Side-chain swaps in a minibinder against 5-formyltetrahydrofolate cyclo-ligase

The target was 5-formyltetrahydrofolate cyclo-ligase, an enzyme of folate metabolism, from Clostridium. Its site combined loops rich in aromatic residues with helices bearing charged side chains.

Target sequence: MDLLSKTTFRKLVLEKRDAVAMDTRKKWDEEVFKRIIHNEFYINSNIIFTFVSFGSEVNTHQIINLALNDNKIIYVPKIKSKEKGIEIFRINSLSDLRPGYFDILEPSENCSAADSRDIDLILMPGVAFDRQGGRLGYGAGFYDRFLTKMSKKVSKIALAYQLQVVNSVPMESSDVRIDGIITNEELITIN

Starting binder, 94 residues: SEEEEEFRKKLLKFLEELKELLKDDDDSFVEDAYIHIRRLIREFSAKMPKDKKLRKKLNELKDLLMEMFEKEDTEEEKKKLDKVVDETEELLKE

The predicted pose of the binder on its target:
């Protein structure tokens, strides 16, 4: 039996995701978008904490725009430091985002800090996911630490391409499991 | 070409930002840097597919950033990154 380290596993999955042709990625983003807007967790949510997609991640920008136009409240992350982790901020428009280091969009200084106790739905990023709710992040553990501090259970739905769904994700005790996965091919509900 | 020159500017900006952040004791930048270098490699492959020396340097940056993810002490990796950043800047002058 051949066991992969988290680092090696991340590299393999990310290489596959990065290799996807741009036209194929656009089609897959449209399929994810269609699935999320008809999903009951999305429809019934009022306050959504979501990642702002970058690089080869599933595109969240259309979802953010739709949610704002539907009068939903959107919170987005800003990484403050390795020690402080993620803080969350309310945005009212994608134009509230400004490029930070490496052109990664983050909430501008004028955005209001938000309270995690209000969140109805979390749209989760990650590198790999399994059907038991395992999630492999980029490695710094920012989301796992943020989620561990939340006192109330909130639905955690990953947005991913199907190639990111694997048989089993290596999990440690500190890793937080998710509640569902929306891909370009299916909705996976984890019970 | 105009596309190649635009990419060179993006890469120089990335290298400058990385050098600035490498002076910091806080490694919170590493995840964002890793995401960005992977984007640059995709763009590079489309725009400058024949430049093998630059491709090798971009991959070295990516691999070093990956090595830093879960480490408590990244001092050795930071020194290697600083060196590879300097080498990549020199290639861009050619």
């Amino acid at each position: 039996m051949d066991l992969l380290s988290k680092t090696t596993f991340r590299k393999l999955v990310l290489e596959k995701r990065d290799a996807v042709a741009m036209d194929t990625r656009k089609k897959w983003d449209e399929e994810v978008f269609k699935r999320i807007i008809h999903n009951e967790f999305y429809i019934n949510s009022n306050i959504i904490f979501t990642f702002v997609s970058f690089g080869s991640e599933v595109n969240t920008h259309q979802i953010i725009n739709l949610a704002l136009n539907d009068n939903k409240i959107i919170y987005v992350p800003k990484i403050k430091s390795k020690e402080k982790g993620i803080e969350i901020f309310r945005i009212n428009s994608l134009s509230d985002l400004r490029p930070g280091y490496f052109d990664i969009l983050e909430p501008s200084e004028n955005c209001s800090a938000a309270d995690s106790r209000d969140i109805d739905l979390i749209l989760m990023p990650g590198v790999a996911f399994d059907r038991q709710g395992g999630r492999l992040g980029y490695g710094a553990g920012f989301y796992d630490r943020f989620l561990t501090k939340m006192s109330k259970k909130v639905s955690k739905i990953a947005l991913a391409y199907q190639l990111q769904v694997v048989n089993s994700v290596p999990m440690e005790s500190s890793d937080v499991r998710i509640d569902g996965i929306i891909t370009n091919e299916e909705l996976i509900t984890i019970n | 070409s105009e596309e190649e020159e635009e990419f060179r500017k993006k890469l120089l900006k990335f290298l400058e930002e990385l050098k600035e952040l490498l002076k910091d004791d806080d490694d919170s930048f590493v995840e964002d840097a890793y995401i960005h270098i992977r984007r640059l490699i995709r763009e590079f492959s489309a725009k400058m597919p024949k430049d093998k020396k630059l491709r090798k340097k971009l991959n070295e940056l990516k691999d070093l950033l990956m090595e830093m993810f879960e480490k408590e002490d990244t001092e050795e990796e930071k020194k290697k990154l600083d060196k590879v950043v300097d080498e990549t800047e020199e290639l861009l002058k050619e």

All structures and binding effects here were predicted, and experiments might show something different. Each variant was built on the best design so far, called the baseline, and compared with it.

The first swap, Ser28Tyr, changed a binder loop residue that lay against the target's Ser81 and Lys82. Its predicted effect was stronger binding. Tyr28 kept both neighbours and also reached target Ile79 and Lys80, suggesting that the ring covered surface a serine could not. This variant became the baseline.

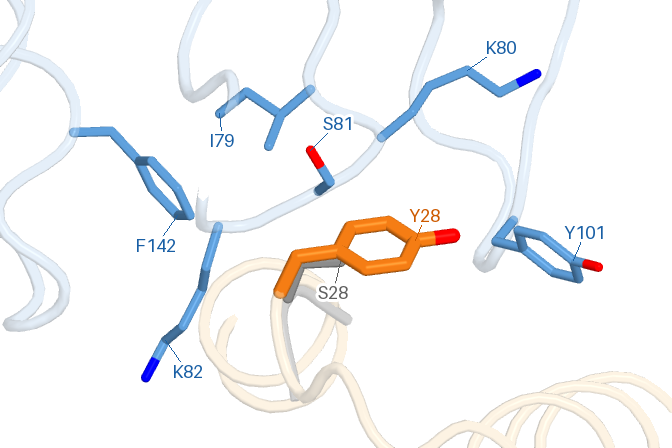
Ser28Tyr, with the old side chain gray, the new one orange and target residues, including Ile79 through Lys82, blue. In every panel, a dashed line is a polar contact in that particular model; the text follows the consensus of the predictions, so the two can differ.

Asp24Lys+Glu70Asp altered two loop residues: Asp24 had no lasting target contact, while Glu70 hydrogen-bonded to target Thr7. In this variant, predicted recognition of the target was better. Lys24 grazed target Tyr101, and Asp70 formed a salt bridge with target Arg10. The shorter acid may have placed its charge better, though neither swap was tested alone. Both were kept.

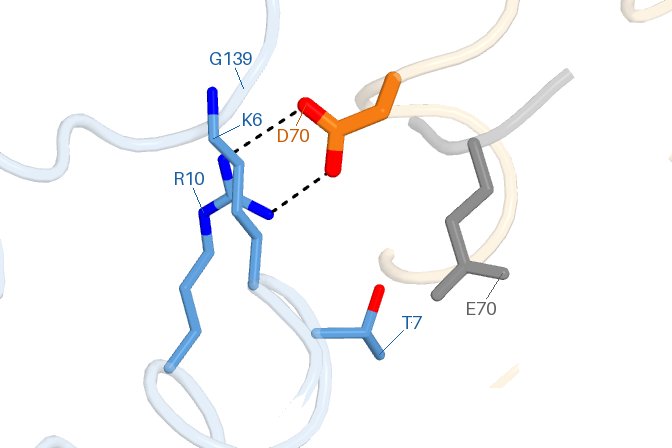
Glu70Asp beside target Lys6, Thr7 and Arg10.

Lys23Arg replaced a helix 1 residue that made no regular contact with the target. The variant was predicted to bind about as well as the baseline. Arginine likewise found no partner and preserved the charge, which probably explained the indifference. Lys23 stayed.

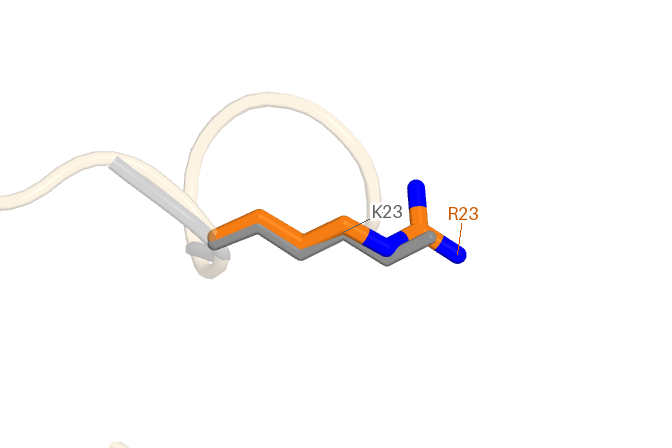
Lys23Arg, with no target residue close enough to draw.

In Tyr28Asp+Ile35Trp, the old tyrosine had covered target Ile79 through Ser81, and the helix 2 isoleucine had touched target Phe54 and Tyr138. Computed affinity stood far below the baseline's. Asp28 gained a backbone hydrogen bond to target Lys82 but left Ile79 and Lys80, and binder Asp26 lost hold of the same loop. Trp35 touched more of the target than isoleucine had. Lost loop coverage or crowding by tryptophan could have been responsible, and both swaps were dropped.

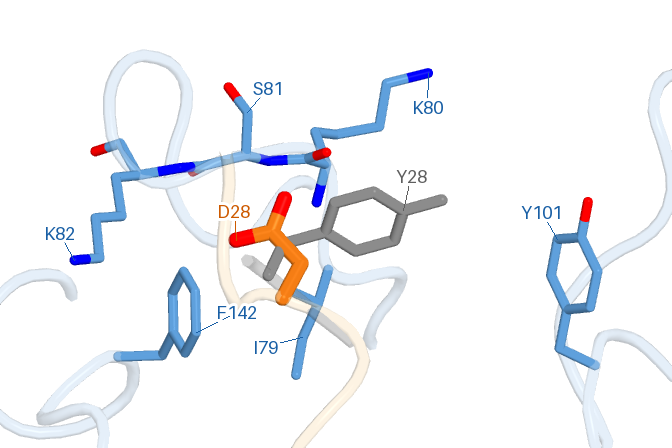
Tyr28Asp beside target Ile79 through Lys82.

Lys13Ile+Glu17Asp+Leu21Phe changed helix 1, where Lys13 paired with target Asp103, and Glu17 and Leu21 rested on target Tyr101 and Phe102. The expected effect was much weaker binding, so the baseline remained. Ile13 lost the salt bridge, whereas Asp17 and Phe21 kept their predecessors' partners. Phenylalanine may have been too bulky beside the target's rings, but its effect was not isolated.

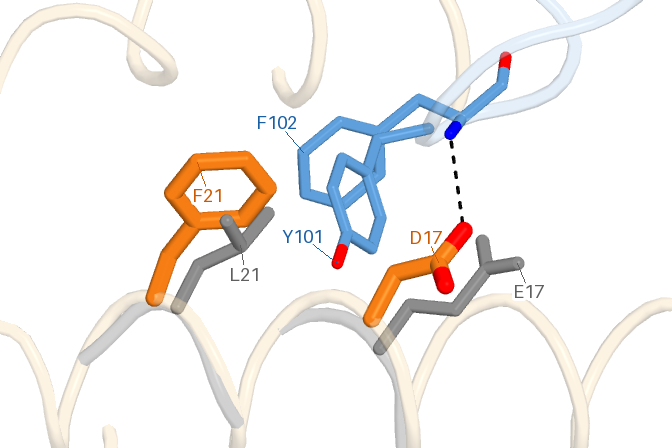
Glu17Asp and Leu21Phe beside target Tyr101 and Phe102.

Ile35Val+Met66Glu+Phe69Val spanned helices 2 and 3. Ile35 had touched target Phe54 and Tyr138; Met66, target Thr7, Arg10 and Lys11; and Phe69, target Arg10, Tyr138 and Gly139. Modelled recognition was better, and all three were carried forward. Val35 retained both aromatic partners, while Glu66 kept only target Thr7 and Val69 only target Gly139. These reduced contacts did not explain the gain, although an acid might have suited the positive charges nearby.

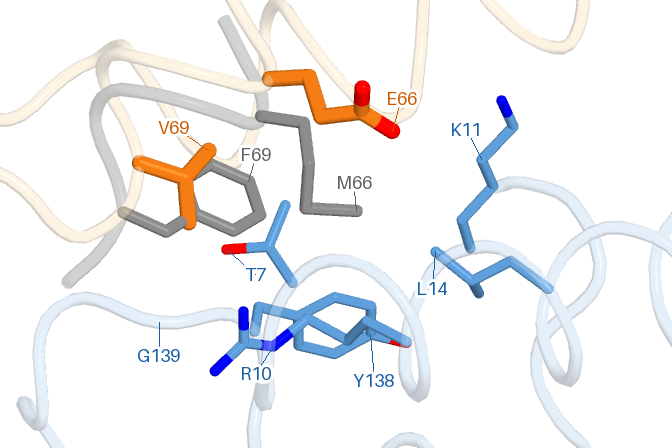
Met66Glu and Phe69Val near target Thr7, Arg10, Lys11, Tyr138 and Gly139.

Next came Glu17Asp+Glu20Asp+His36Val. Glu17 had hydrogen-bonded to the backbone of target Phe102 and Glu20 to target Tyr101, while His36 in helix 2 leaned on target Phe102. Predicted affinity stood above the baseline's, and this variant took its place. The smaller residues preserved those interactions, and binder Leu18 and Lys24 settled against the same aromatic pair, perhaps reflecting a closer fit. Binder Lys13 lost its salt bridge, which therefore seemed dispensable.

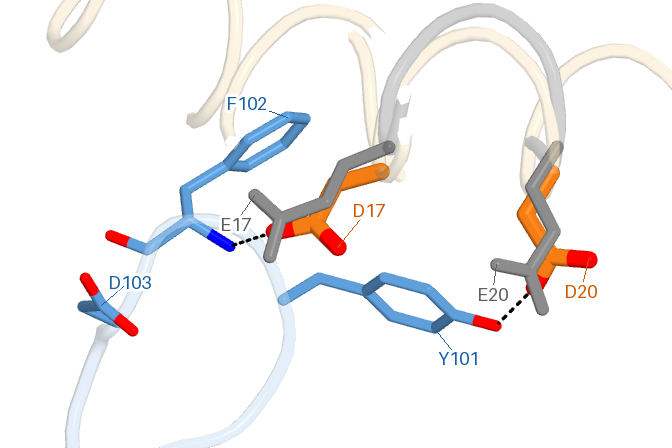
Glu17Asp and Glu20Asp beside target Tyr101, Phe102 and Asp103.

Lys47Ile+Lys80Glu replaced binder lysines in helices 2 and 4, neither in sustained contact with the target. The predicted effect was weaker binding, and the lysines stayed. The new residues also lay outside the interface, so contacts offered no explanation.

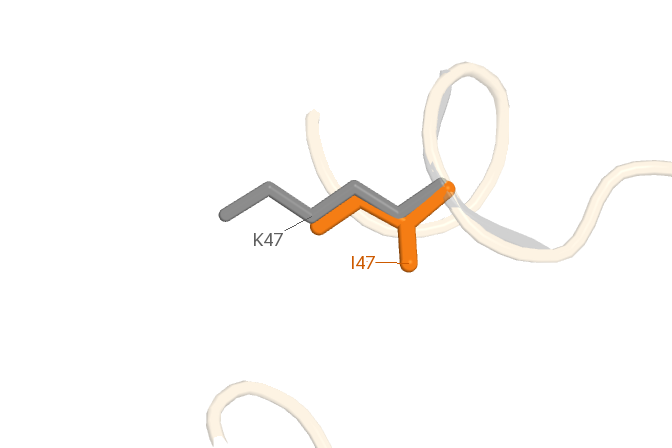
Lys47Ile, with no target residue near enough to show.

Leu21Val shortened a helix 1 side chain that touched target Tyr101 and Phe102. Computed recognition was poorer. Val21 reached only the tyrosine, and binder Asp32 also slipped off the phenylalanine. Leucine apparently had the length to span both rings, and it was retained.

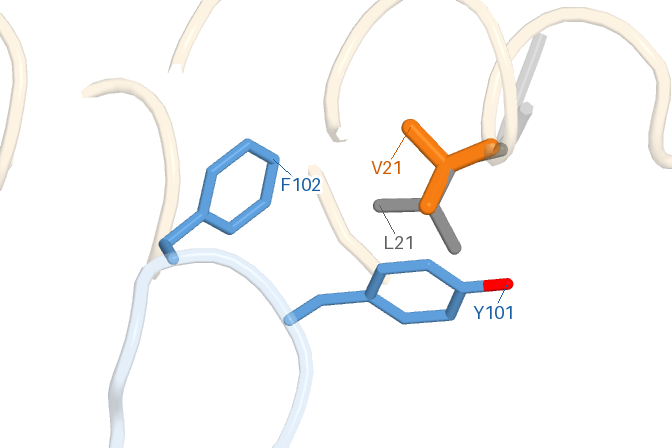
Leu21Val beside target Tyr101 and Phe102.

Asp32Gln changed a helix 2 residue nestled against target Phe102 and Ile104. This variant was modelled as a weaker binder than the baseline and set aside. Gln32 kept the isoleucine contact alone, and binder Glu31 lost its hydrogen bond to the backbone of target Gly139. The longer, neutral side chain probably fitted this spot less well.

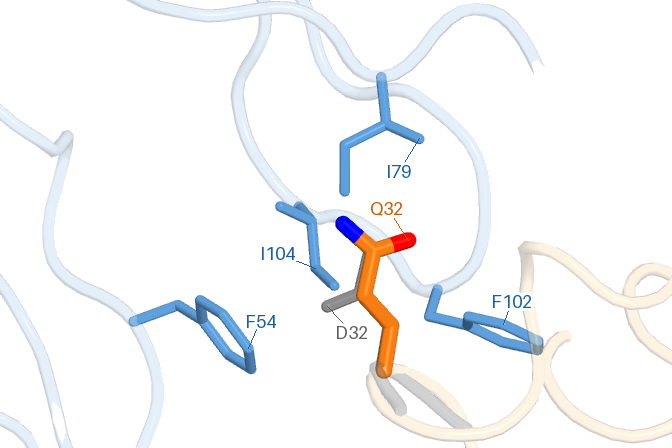
Asp32Gln among target Phe54, Ile79, Phe102 and Ile104.

Leu21Val+Phe29Lys+Asp32Gln combined the previous two swaps with one at helix 2 residue Phe29, which had only brushed target Phe102. Predicted affinity fell far below the baseline's, and nothing was kept. Val21 touched both target rings this time and Lys29 met target Tyr101, but Gln32 again missed Phe102, and binder Asp26 released target Ser81 and Lys82. Two individually unfavorable swaps may have added up, leaving the lysine's share unknown.

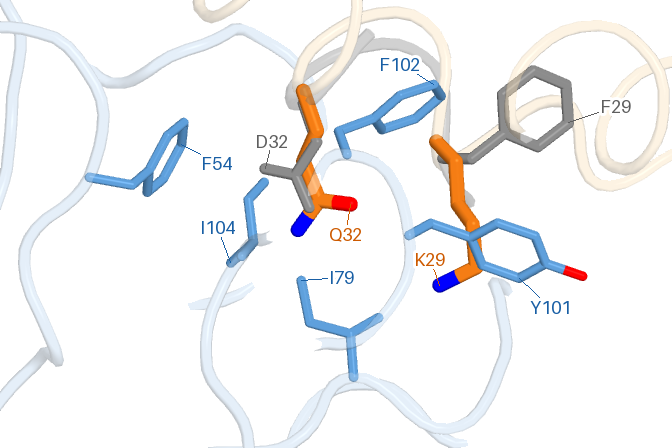
Phe29Lys and Asp32Gln near target Tyr101, Phe102 and Ile104.

In Lys13Tyr+Tyr28Leu+Ala33Trp, Lys13 had skimmed target Asp103, Tyr28 had covered target Ile79 through Lys82, and Ala33 in helix 2 had abutted target Phe102. The expected result was much weaker binding, and the variant was discarded. Neither Tyr13 nor Leu28 held a contact. Trp33 touched target Phe102, but binder Leu18 no longer did. An uncovered loop and crowding around the phenylalanine were both plausible causes.

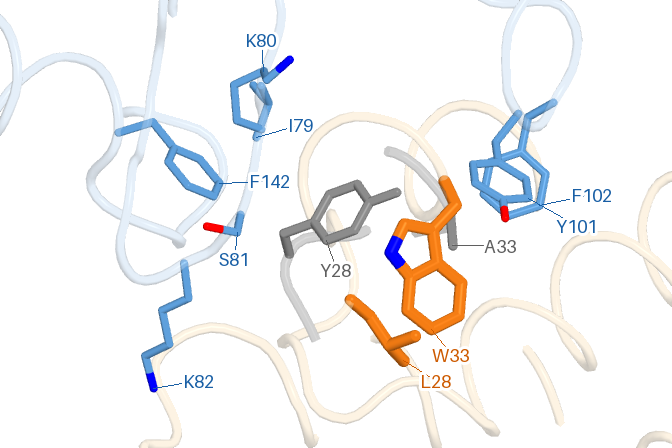
Tyr28Leu and Ala33Trp near target Ile79 through Lys82, Tyr101 and Phe102.

Phe14Val+Arg42Ala+Glu66Ser trimmed three side chains. Phe14 in helix 1 had touched target Phe102, and Glu66 target Thr7. Arg42 in helix 2 had lain against target Asp18 and Ala19, hydrogen-bonding to the former's backbone. Predicted recognition was far poorer, so the baseline held. Val14 kept its partner, Ser66 scarcely did, and Ala42 lost contact altogether. Losing arginine's reach and hydrogen bond may have contributed.

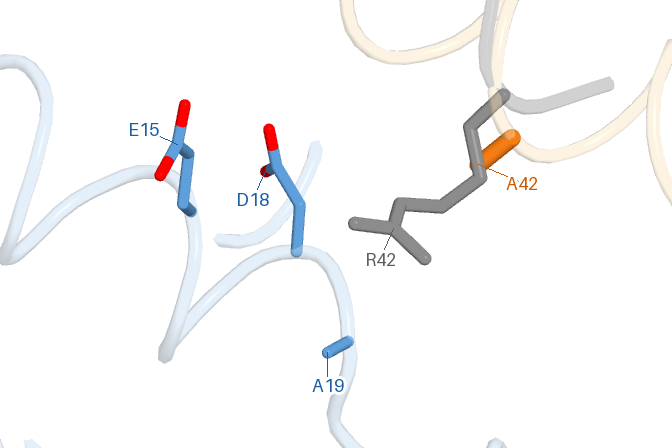
Arg42Ala near target Glu15, Asp18 and Ala19.

Leu18Ala+Phe29His+Arg42Leu replaced the same arginine and two neighbours of target Phe102, the closely packed Leu18 in helix 1 and the more marginal Phe29. The variant was computed to be a much weaker binder and was not adopted. Ala18 hardly reached that ring, His29 met target Tyr101, and Leu42 touched target Asp18 without a hydrogen bond. Thinner hydrophobic packing and the missing bond could both have mattered.

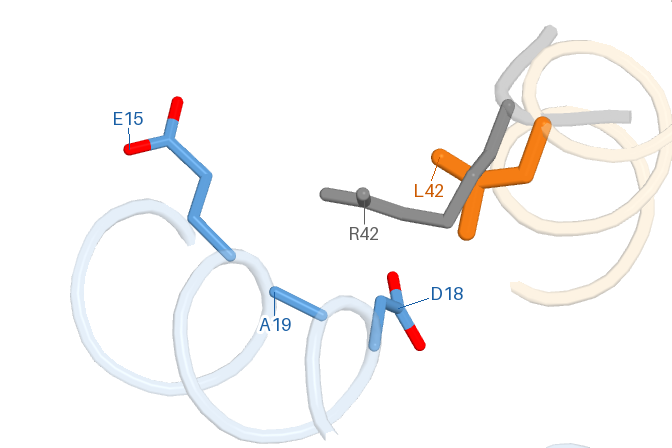
Arg42Leu near target Glu15, Asp18 and Ala19.

Leu18Arg+Arg39Thr+Glu66Lys changed residues in helices 1, 2 and 3 that touched target Phe102, Gly55 and Thr7, respectively. Predicted affinity stood far below the baseline's, and the swaps were dropped. The binder could not be placed reliably, so its new contacts were unknown. Burying a charge at position 18, or bringing lysine near target Arg10 and Lys11, might have been costly.

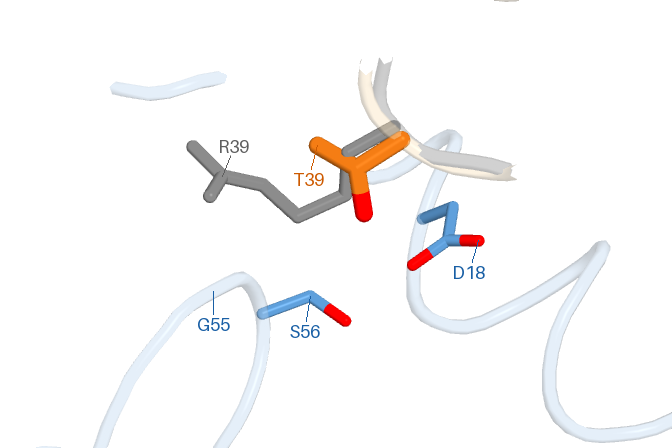
Arg39Thr, laid onto the baseline's pose, near target Asp18, Gly55 and Ser56.

The best design overall carried Glu17Asp+Glu20Asp+Asp24Lys+Ser28Tyr+Ile35Val+His36Val+Met66Glu+Phe69Val+Glu70Asp. It was predicted to bind far better than the starting binder, with a confidently modelled interface.

Final sequence: SEEEEEFRKKLLKFLEDLKDLLKKDDDYFVEDAYVVIRRLIREFSAKMPKDKKLRKKLNELKDLLEEMVDKEDTEEEKKKLDKVVDETEELLKE

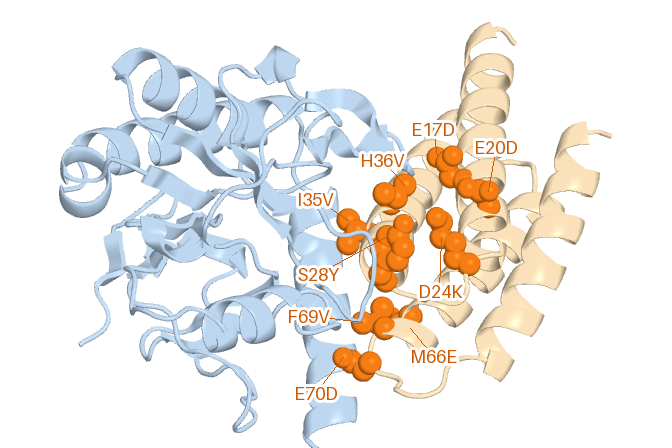
The final complex, with the target pale blue, the binder pale orange and side chains that differ from the start as orange spheres.

The predictions favored a binder that enclosed target Tyr101 and Phe102 with hydrophobic side chains at positions 14, 18 and 21, small ones at 33 and 36, and short acids at 17, 20 and 32. They also favored Tyr28 across the target loop from Ile79 to Lys82, Val35 against target Phe54 and Tyr138, arginines at 38 and 42 beside target Asp18, and acids at 66 and 70 near target Thr7 and Arg10. Single swaps supported binder Tyr28, Leu21 and Asp32, while the other preferences rested on grouped swaps or contacts alone. The predictions argued against valine at 21 and glutamine at 32 and, less directly, against removing the ring at 28, putting tryptophan at 33 or 35, or giving up binder Leu18 or Arg42.